The target is a copper chaperone-like protein from Leptospira, possibly a single domain of it. Its binding site covers one face of a helix, the neighbouring strands and the loops around them.

Target sequence: MKEIRLTVEGMTCLHCLKTIESALKEAGFTGKANLENREVVYYGKGTTEELSKVKETILKKGYKPE

The binder is an antibody Fv, numbered sequentially along each chain. Its residues are marked heavy or light, and unmarked residues belong to the target.

Starting design: VH: EVQLVESGGGLVQPGGSLRLSCAASGFTATQYMIHWVRQAPGKGLEWVASIIARSQIISYADSVKGRFTISADTSKNTAYLQMNSLRAEDTAVYYCARLDFSIEWTEEGVKLVLDDYWGQGTLVTVSS VL: DIQMTQSPSSLSASVGDRVTITCRASQSIDDDLAWYQQKPGKAPKLLIYSADTLQSGVPSRFSGSRSGTDFTLTISSLQPEDFATYYCQQYFGTVYTFGQGTKVEIK

Computed backbone of the complex, before any changes:
Amino acid sequence: MKEIRLTVEGMTCLHCLKTIESALKEAGFTGKANLENREVVYYGKGTTEELSKVKETILKKGYKPE
Amino acid sequence: EVQLVESGGGLVQPGGSLRLSCAASGFTATQYMIHWVRQAPGKGLEWVASIIARSQIISYADSVKGRFTISADTSKNTAYLQMNSLRAEDTAVYYCARLDFSIEWTEEGVKLVLDDYWGQGTLVTVSS
Amino acid sequence: DIQMTQSPSSLSASVGDRVTITCRASQSIDDDLAWYQQKPGKAPKLLIYSADTLQSGVPSRFSGSRSGTDFTLTISSLQPEDFATYYCQQYFGTVYTFGQGTKVEIK
């Protein structure tokens, strides 16, 4: 399993971290997040399919993944 | 050892300005959320402002918006509160604090941790 | 801004008493609430976060709970070192509002 990193625009608060954690957990991903770099990290293989699902999950919560 | 030391408090007239410093040691101040919290004599705590300088995440209480500016200087490992247009109700002990919130979720569960580190405060008196 | 209404403003209690302090949020804040203890002349100290999670090193006589927008700090058996002022703080969103505080005094 690798660490796959995304920058997330709009993730500006402690509650934002919890919202993204909860959504990604429900989507079947493990990871971590921090406000320092506006960064979400998921643990996975880094496939295009995985990344698209992670980005879609974050986007549906109102945050803009890169 | 994590330490925060406030300085720059003093007596100032209404309408005046003052800059408070929060010198950090044992960690890189720009990588953590640094808060200013004030407490008027005999009164409760009031959150004033917060910053994560590395990501430029900044917020202010409504009572100070437009008058106060929070910032940080990486080279001096110090956060600042620039206070302009001071009023009598700004009289308080000003604390700086590091409030950490970290989250990781794995198959074993969610690990949530909140840690707090506080300075000892610096007194600002706004009086004619 | 989210307002936190704390009650009571003060209370008197004896060593060994069970003490409860409440905070009500003006809107839903999920469980994004912390409790702090402050003694005179000292900075605050975190006791509880996420509404009910004890900070490391905090005695188990402290506990927190949530019912909707109502949050409660309980001290199950008050000790001499627990006479202090207690504050709730919400950290939902980007503004980190404190309640006005509850002073716990010796009877």
């Amino acid at each position: 399993m690798k660490e796959i990193r995304l920058t997330v625009e709009g993730m500006t608060c402690l509650h934002c971290l919890k919202t993204i954690e909860s959504a990604l957990k429900e989507a079947g991903f493990t990871g971590k997040a921090n406000l320092e770099n506006r960064e979400v990290v998921y643990y996975g293989k880094g496939t295009t399919e995985e990344l698209s699902k992670v980005k879609e999950t974050i986007l549906k919560k109102g945050y803009k993944p890169e | 050892e994590v330490q925060l030391v406030e300085s720059g408090g003093g007596l100032v007239q209404p309408g005046g300005s003052l800059r408070l410093s929060c010198a950090a040691s044992g960690f890189t101040a720009t990588q953590y959320m640094i808060h200013w919290v004030r407490q008027a004599p005999g009164k409760g705590l009031e959150w004033v402002a917060s910053i994560i300088a590395r990501s430029q995440i900044i917020s202010y209480a409504d009572s100070v918006k437009g008058r106060f500016t929070i910032s940080a200087d990486t080279s001096k490992n110090t956060a600042y509160l620039q206070m302009n247009s001071l009023r009598a109700e700004d009289t308080a002990v000003y604390y700086c604090a590091r409030l950490d919130f970290s989250i990781e979720w794995t198959e074993e569960g969610v690990k949530l941790v909140l840690d707090d580190y506080w300075g000892q405060g610096t007194l600002v008196t706004v009086s004619s | 801004d989210i307002q936190m209404t704390q009650s009571p403003s003060s209370l008197s209690a004896s060593v060994g008493d069970r003490v409860t302090i409440t905070c009500r949020a003006s809107q839903s804040i999920d469980d994004d609430l912390a409790w702090y203890q402050q003694k005179p002349g000292k900075a605050p100290k975190l006791l509880i976060y996420s509404a009910d999670t004890l900070q490391s090193g905090v005695p188990s006589r402290f506990s927190g709970s949530r019912s909707g927008t109502d949050f409660t700090l309980t001290i199950s058996s008050l000790q001499p070192e627990d006479f202090a002022t207690y504050y709730c703080q919400q950290y939902f969103g980007t503004v980190y509002t404190f309640g006005q505080g509850t002073k716990v005094e010796i009877k």

All structures and binding effects described here are computed predictions, not laboratory measurements.

Initially, heavy CDR-H3 lies across the target's helix and adjoining strand, heavy CDR-H2 meets the stretch from Leu35 to Arg38, and the light chain touches Leu14, His15 and Lys18. Each design is built on, and compared with, the best so far, called the parent.

Q: What does heavy Gln31Asn/Ser55Trp do?

A: The design is far inferior by the score, with no reliable pose. In the parent, heavy Gln31 only grazes Glu36, while heavy Ser55 hydrogen-bonds to Arg38 and the backbone of Leu35. Tryptophan may be too bulky for so close an approach, though the shorter heavy Asn31 could contribute.

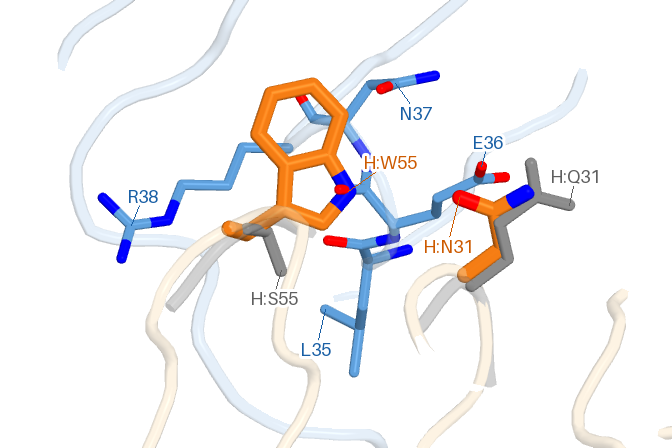
Heavy Gln31Asn/Ser55Trp overlaid on the parent's pose near target Leu35 to Arg38, with old side chains gray, new ones orange and target residues blue. Throughout, dashed lines are the polar contacts of just the one model drawn; the discussion ignores those that don't recur across predictions.

Q: How does heavy Arg54Gln/Trp105Thr fare?

A: By the score it is much inferior, and the antibody cannot be placed with confidence. Heavy Arg54 hydrogen-bonds to Asn37 in the parent. Heavy Trp105 spreads over Glu21, Leu24, Lys25 and Thr30 to Ala33, bridging helix and strand. Threonine cannot cover that surface, making it the likelier cause.

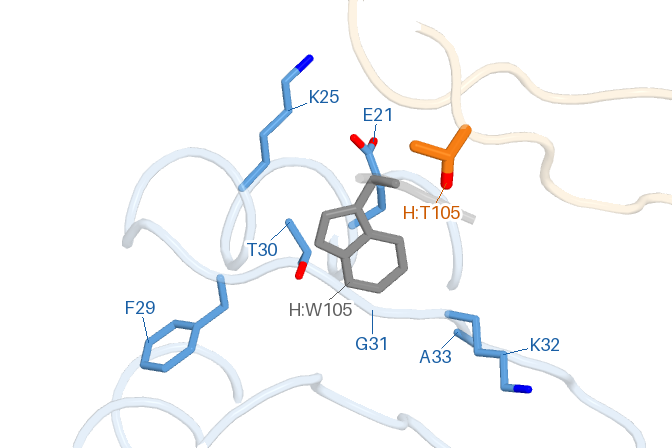
Heavy Trp105Thr on the parent's pose, with target Glu21, Lys25 and Phe29 to Ala33.

Q: What happens with heavy Ile57Leu/Val110Leu?

A: This pair is inferior by a wide margin and yields no dependable pose. The parent's heavy Ile57 rests against Thr12, Leu35 and Arg38, and heavy Val110 against Glu21. Both positions stay hydrophobic but lose the branch next to the backbone, so shape may matter at one or both.

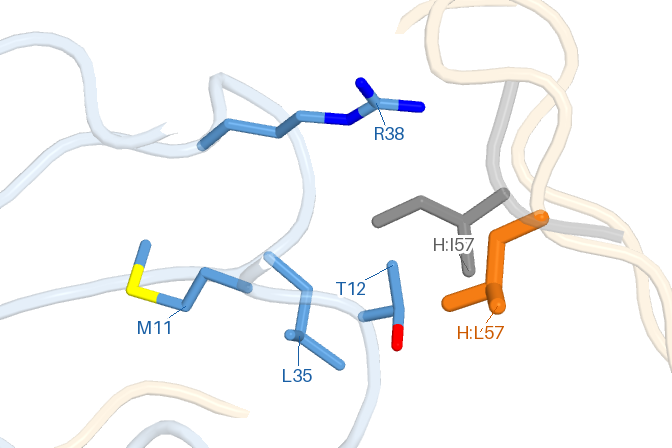
Heavy Ile57Leu beside target Met11, Thr12, Leu35 and Arg38.

Q: And heavy Thr30Glu/Thr106Ile?

A: The design is superior by the score and becomes the parent. Heavy position 30 has no lasting contact before or after. Heavy Thr106 only brushed the target's Thr30, whereas heavy Ile106 hydrogen-bonds through its backbone to Lys25.

Heavy Gly109 also gains a backbone bond to Lys25, heavy Trp105 a hydrogen bond to Glu21, and heavy Phe101 contact with Leu35. In exchange, heavy Glu104 leaves Lys32 and Tyr43, and heavy Trp105 leaves Leu24. CDR-H3 seems to settle differently against the helix, but neither substitution can be credited alone.

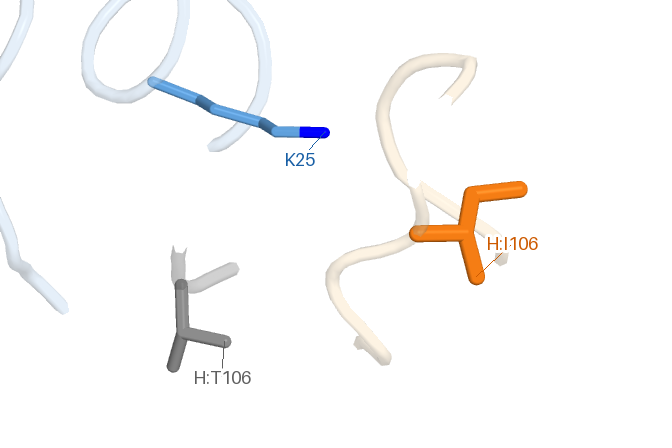
Heavy Thr106Ile near target Lys25, with the old binder overlaid on the new pose.

Q: What comes of heavy Ser55Val/Leu112Lys?

A: The score rates it far inferior, and no convincing pose emerges. Valine removes the hydroxyl of heavy Ser55 and adds a branch beside the Leu35 loop. Heavy Leu112 lies against Leu14 and Lys18 in the parent, so lysine there would bring a positive charge next to a hydrophobic residue and a like charge. Either could be costly.

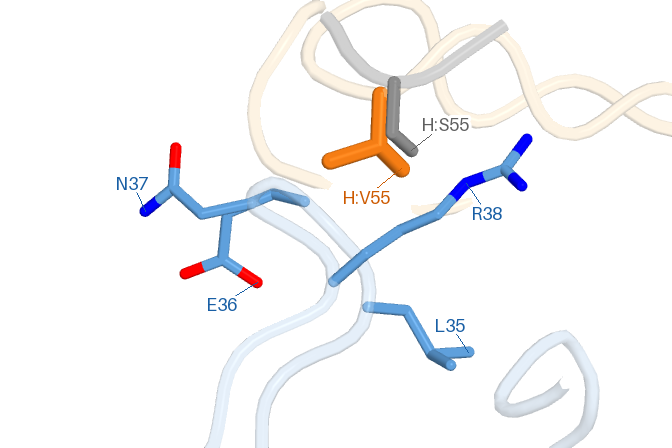
Heavy Ser55Val on the parent's pose, with target Leu35 to Arg38.

Q: How does heavy Gln56Ser/Leu114Ser compare?

A: It is greatly inferior by the score. Heavy position 56 just skims Arg38 either way, and heavy 114 has no stable target contact, so direct contacts do not explain the result. Elsewhere, heavy Phe101 loses Leu17 and Leu35, and heavy Ile103 loses Lys18. Perhaps heavy Leu114 supports the shape of CDR-H3.

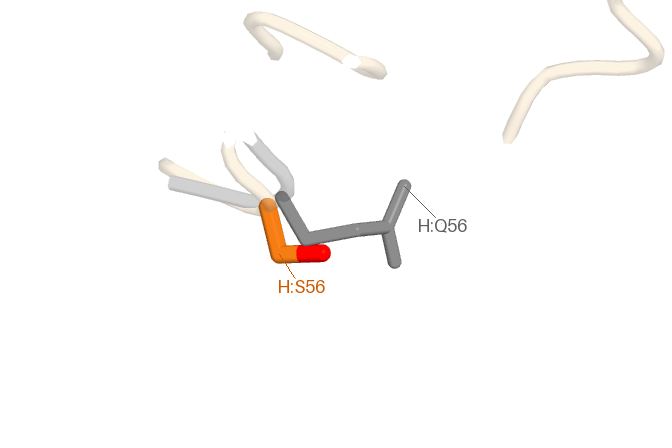
Heavy Gln56Ser, with no target residue near enough to be drawn.

Q: What follows from heavy Ile106Tyr/light Asp32Tyr?

A: The result is far inferior to the parent. Light Asp32 hydrogen-bonds to His15 and forms a salt bridge with Lys18; tyrosine trades these for packing against both residues and Leu14. Heavy Tyr106 loses the backbone bond to Lys25.

Heavy Trp105 gains Leu24, Gly31 and a bond to the Phe29 backbone but loses its bond to Glu21, and heavy Phe101 leaves Leu17 and Leu35. The added packing apparently cannot make up for what is lost.

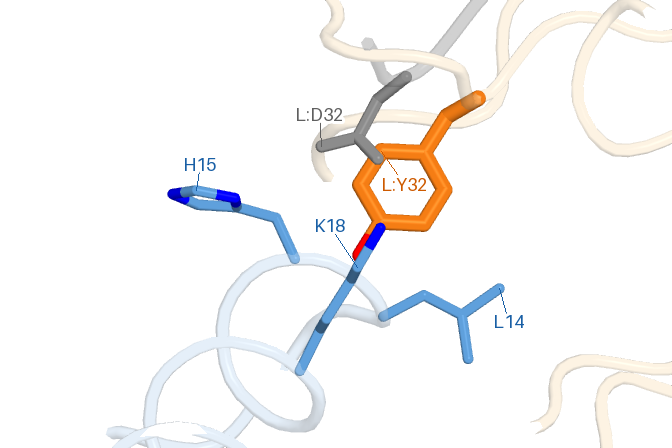
Light Asp32Tyr with target Leu14, His15 and Lys18.

Q: What about light Asp30Pro/Tyr91Trp?

A: By the score this design is heavily inferior, and its pose is uncertain. In the parent, light Asp30 touches His15 and pairs with the charge of Lys18, while light Tyr91 sits against Leu14. Proline removes that charge and constrains the backbone, and tryptophan may crowd Leu14. Their effects cannot be separated.

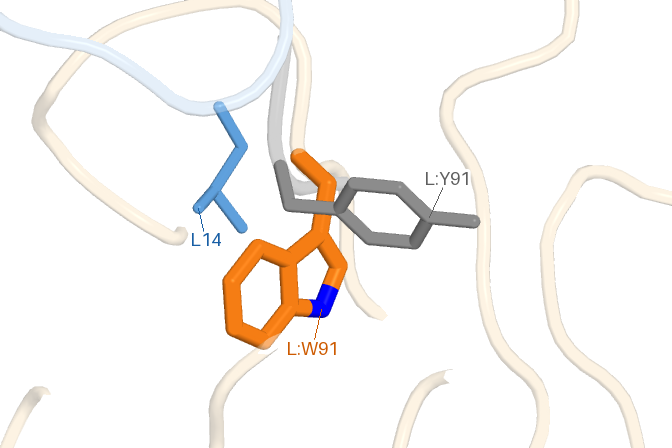
Light Tyr91Trp on the parent's pose, beside target Leu14.

Q: Where does heavy Ile34Thr/light Asp32Glu stand?

A: It is superior by the score, and both substitutions pass into the new parent. Light Glu32 keeps the hydrogen bond to His15 and the salt bridge with Lys18, and now also packs against His15. An extra methylene plausibly lets the same charge fit better.

Heavy position 34 has no steady target contact in either form. Nearby, however, heavy Glu30 gains a salt bridge with Lys32, and heavy Gln31 reaches Asn34 and the Leu35 backbone, while light Tyr96 loses Leu14. Heavy Thr34 may reposition CDR-H1, so the gain could come from either chain.

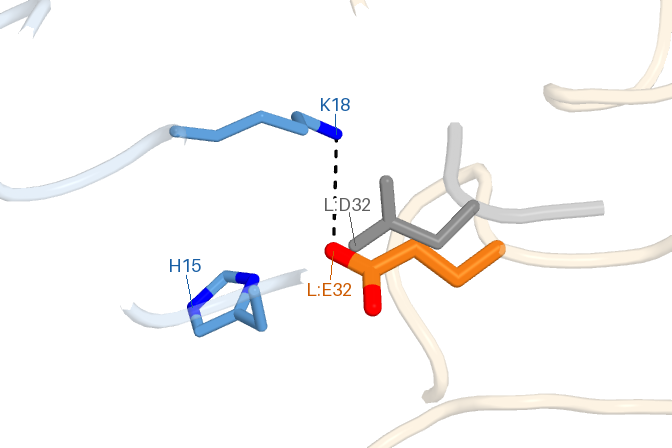
Light Asp32Glu with target His15 and Lys18.

Q: What is the effect of heavy Ile52Leu/Ser55Thr?

A: The score finds it far inferior. Heavy Leu52 still lies against Leu35 and Glu36. Heavy Thr55 keeps serine's bonds to Leu35 and Arg38 and touches Asn37, but loses a backbone-to-backbone bond with Glu36. Heavy Arg54 gains a bond to Asn37, while heavy Glu30 loses Lys32 and heavy Gln31 loses Asn34 and Leu35. Small changes of shape in CDR-H2 seem able to unseat CDR-H1.

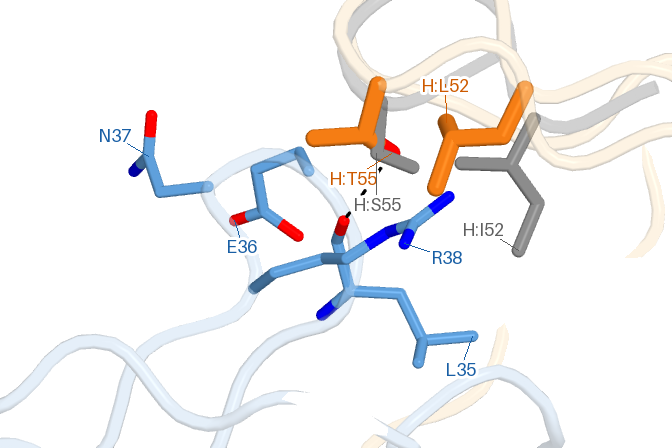
Heavy Ile52Leu/Ser55Thr with target Leu35 to Arg38.

Q: How does heavy Gln31Trp/Tyr32His turn out?

A: The design is inferior by the score. Heavy Gln31 hydrogen-bonds to the backbones of Ala33 and Leu35 and touches Asn34 and Glu36, whereas tryptophan keeps only the Glu36 contact. Heavy His32 lacks the backbone bond that tyrosine made to Glu36.

Heavy Arg54 gains Asn37, but the Lys32 salt bridge, the backbone bond from heavy Ser55 to Glu36 and the packing of heavy Trp105 on Glu21 disappear. Exposed target backbone probably suits glutamine's amide, which both donates and accepts hydrogen bonds, better than a bulky ring.

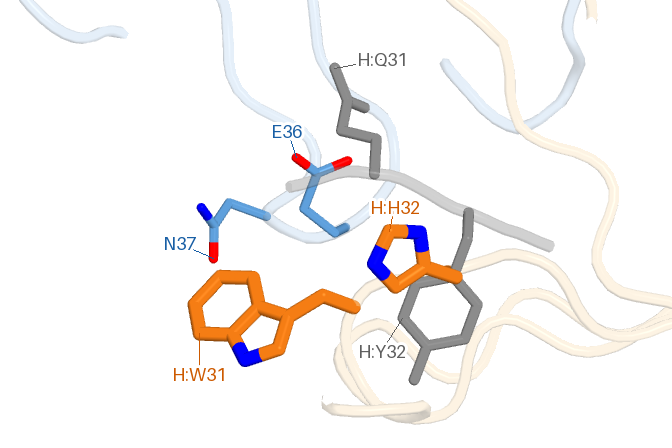
Heavy Gln31Trp/Tyr32His near target Glu36 and Asn37, with the old binder overlaid on the new pose.

Q: What does heavy Ser55Leu/Ile57Trp bring?

A: A far inferior design results, without a trustworthy pose. Leucine replaces the small serine bonded along the Leu35 to Arg38 stretch, and tryptophan replaces the isoleucine touching Thr12. Both add bulk, which may keep CDR-H2 from approaching closely.

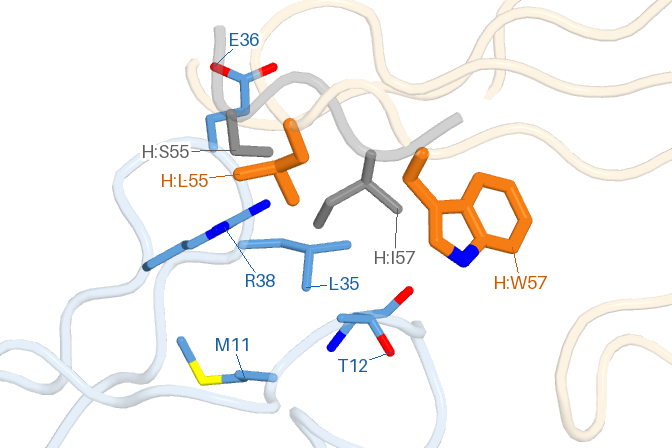
Heavy Ser55Leu/Ile57Trp with target Met11, Thr12, Leu35, Glu36 and Arg38.

Q: And heavy Glu30Thr/Lys111Glu?

A: The two designs are about level by the score, and the parent stays. Restoring heavy Thr30 gives up the salt bridge with Lys32 and a hydrogen bond to Asn34, leaving only a faint touch on Glu36. Heavy position 111 has no persistent contact with either charge. The bonds of heavy Glu30 thus look dispensable, unless heavy Glu111 offsets their loss.

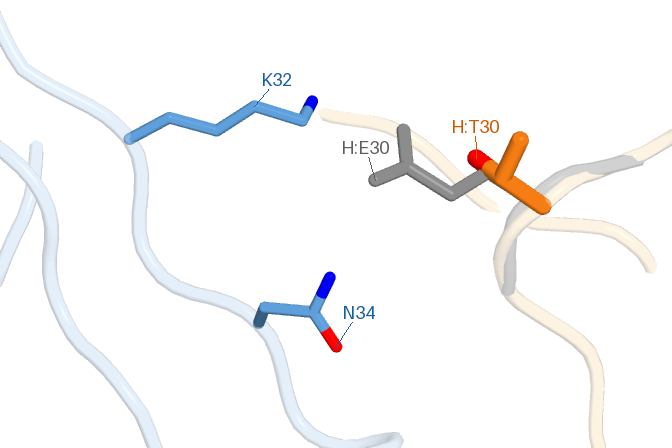
Heavy Glu30Thr with target Lys32 and Asn34.

Q: How does heavy Ile52Tyr/light Asp31Trp perform?

A: It ranks as far inferior, with no well-defined pose. The parent's heavy Ile52 fits against Leu35 and Glu36, and light Asp31 forms a salt bridge with Lys18. Tyrosine may not fit the first site, and tryptophan cannot supply the charge at the second.

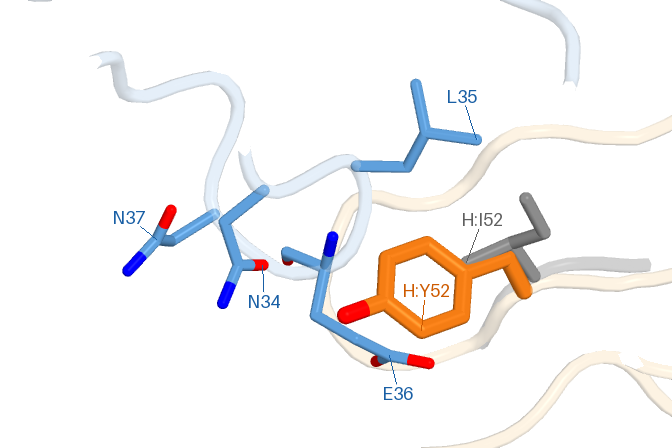
Heavy Ile52Tyr on the parent's pose, with target Asn34 to Asn37.

Q: What results from heavy Trp105Tyr/Leu112Asp?

A: By the score the design is very much inferior, and its placement is unreliable. In the parent, heavy Trp105 hydrogen-bonds to Glu21 and covers Leu24, Lys25 and Phe29 to Gly31, which a smaller ring may not manage. Heavy Asp112 could in principle pair with Lys18, but it replaces leucine's hydrophobic contact with Leu14 by a charge. Either substitution may be responsible.

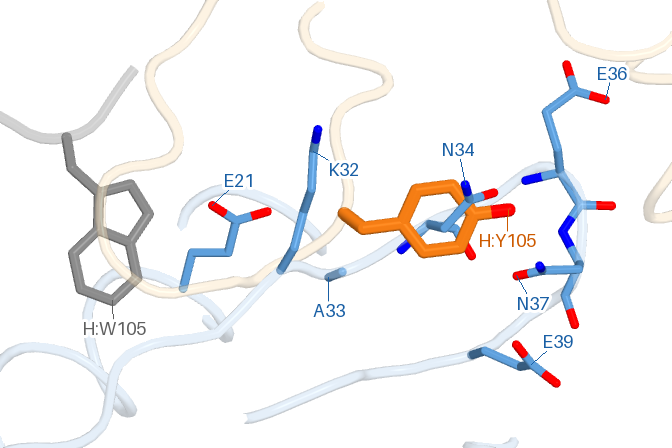
Heavy Trp105Tyr on the parent's pose, with target Glu21, Lys32 to Asn34, Glu36, Asn37 and Glu39.

The best design overall carries heavy Thr30Glu/Ile34Thr/Thr106Ile and light Asp32Glu. It is far superior to the start by the score, and its interface is predicted with confidence.

Final design: VH: EVQLVESGGGLVQPGGSLRLSCAASGFTAEQYMTHWVRQAPGKGLEWVASIIARSQIISYADSVKGRFTISADTSKNTAYLQMNSLRAEDTAVYYCARLDFSIEWIEEGVKLVLDDYWGQGTLVTVSS VL: DIQMTQSPSSLSASVGDRVTITCRASQSIDDELAWYQQKPGKAPKLLIYSADTLQSGVPSRFSGSRSGTDFTLTISSLQPEDFATYYCQQYFGTVYTFGQGTKVEIK

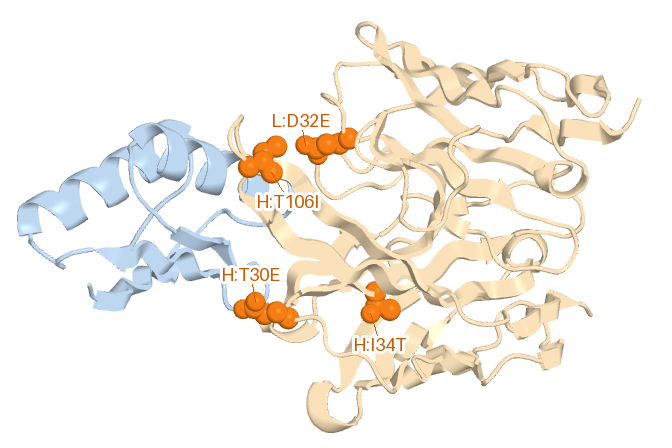
The final complex, with the target pale blue, the binder pale orange and side chains that differ from the start as orange spheres.

Because substitutions came in pairs, lessons about single positions remain inferences. On the target's helix, the predictions favor hydrophobic cover around Leu14 and Leu17, supplied by heavy Phe101, Ile103 and Leu112 and light Tyr91. They favor acidic partners for Lys18, at light 31 and 32, with glutamate at 32 also fitting against His15. Between helix and strand they favor tryptophan at heavy 105, with the backbone around heavy Ile106 bonding to Lys25.

Along the target's Ala33 to Arg38, the predictions favor hydrogen bonds to the backbone from glutamine at heavy 31 and a small serine at heavy 55, with isoleucines at heavy 52 and 57 packing alongside. The salt bridge to Lys32 appears optional. They disfavor enlarging or reshaping these CDR-H2 contacts, shrinking heavy Trp105, charging heavy 112, removing the acids around Lys18, and assuming that a residue away from the target, such as heavy Leu114, is free to change.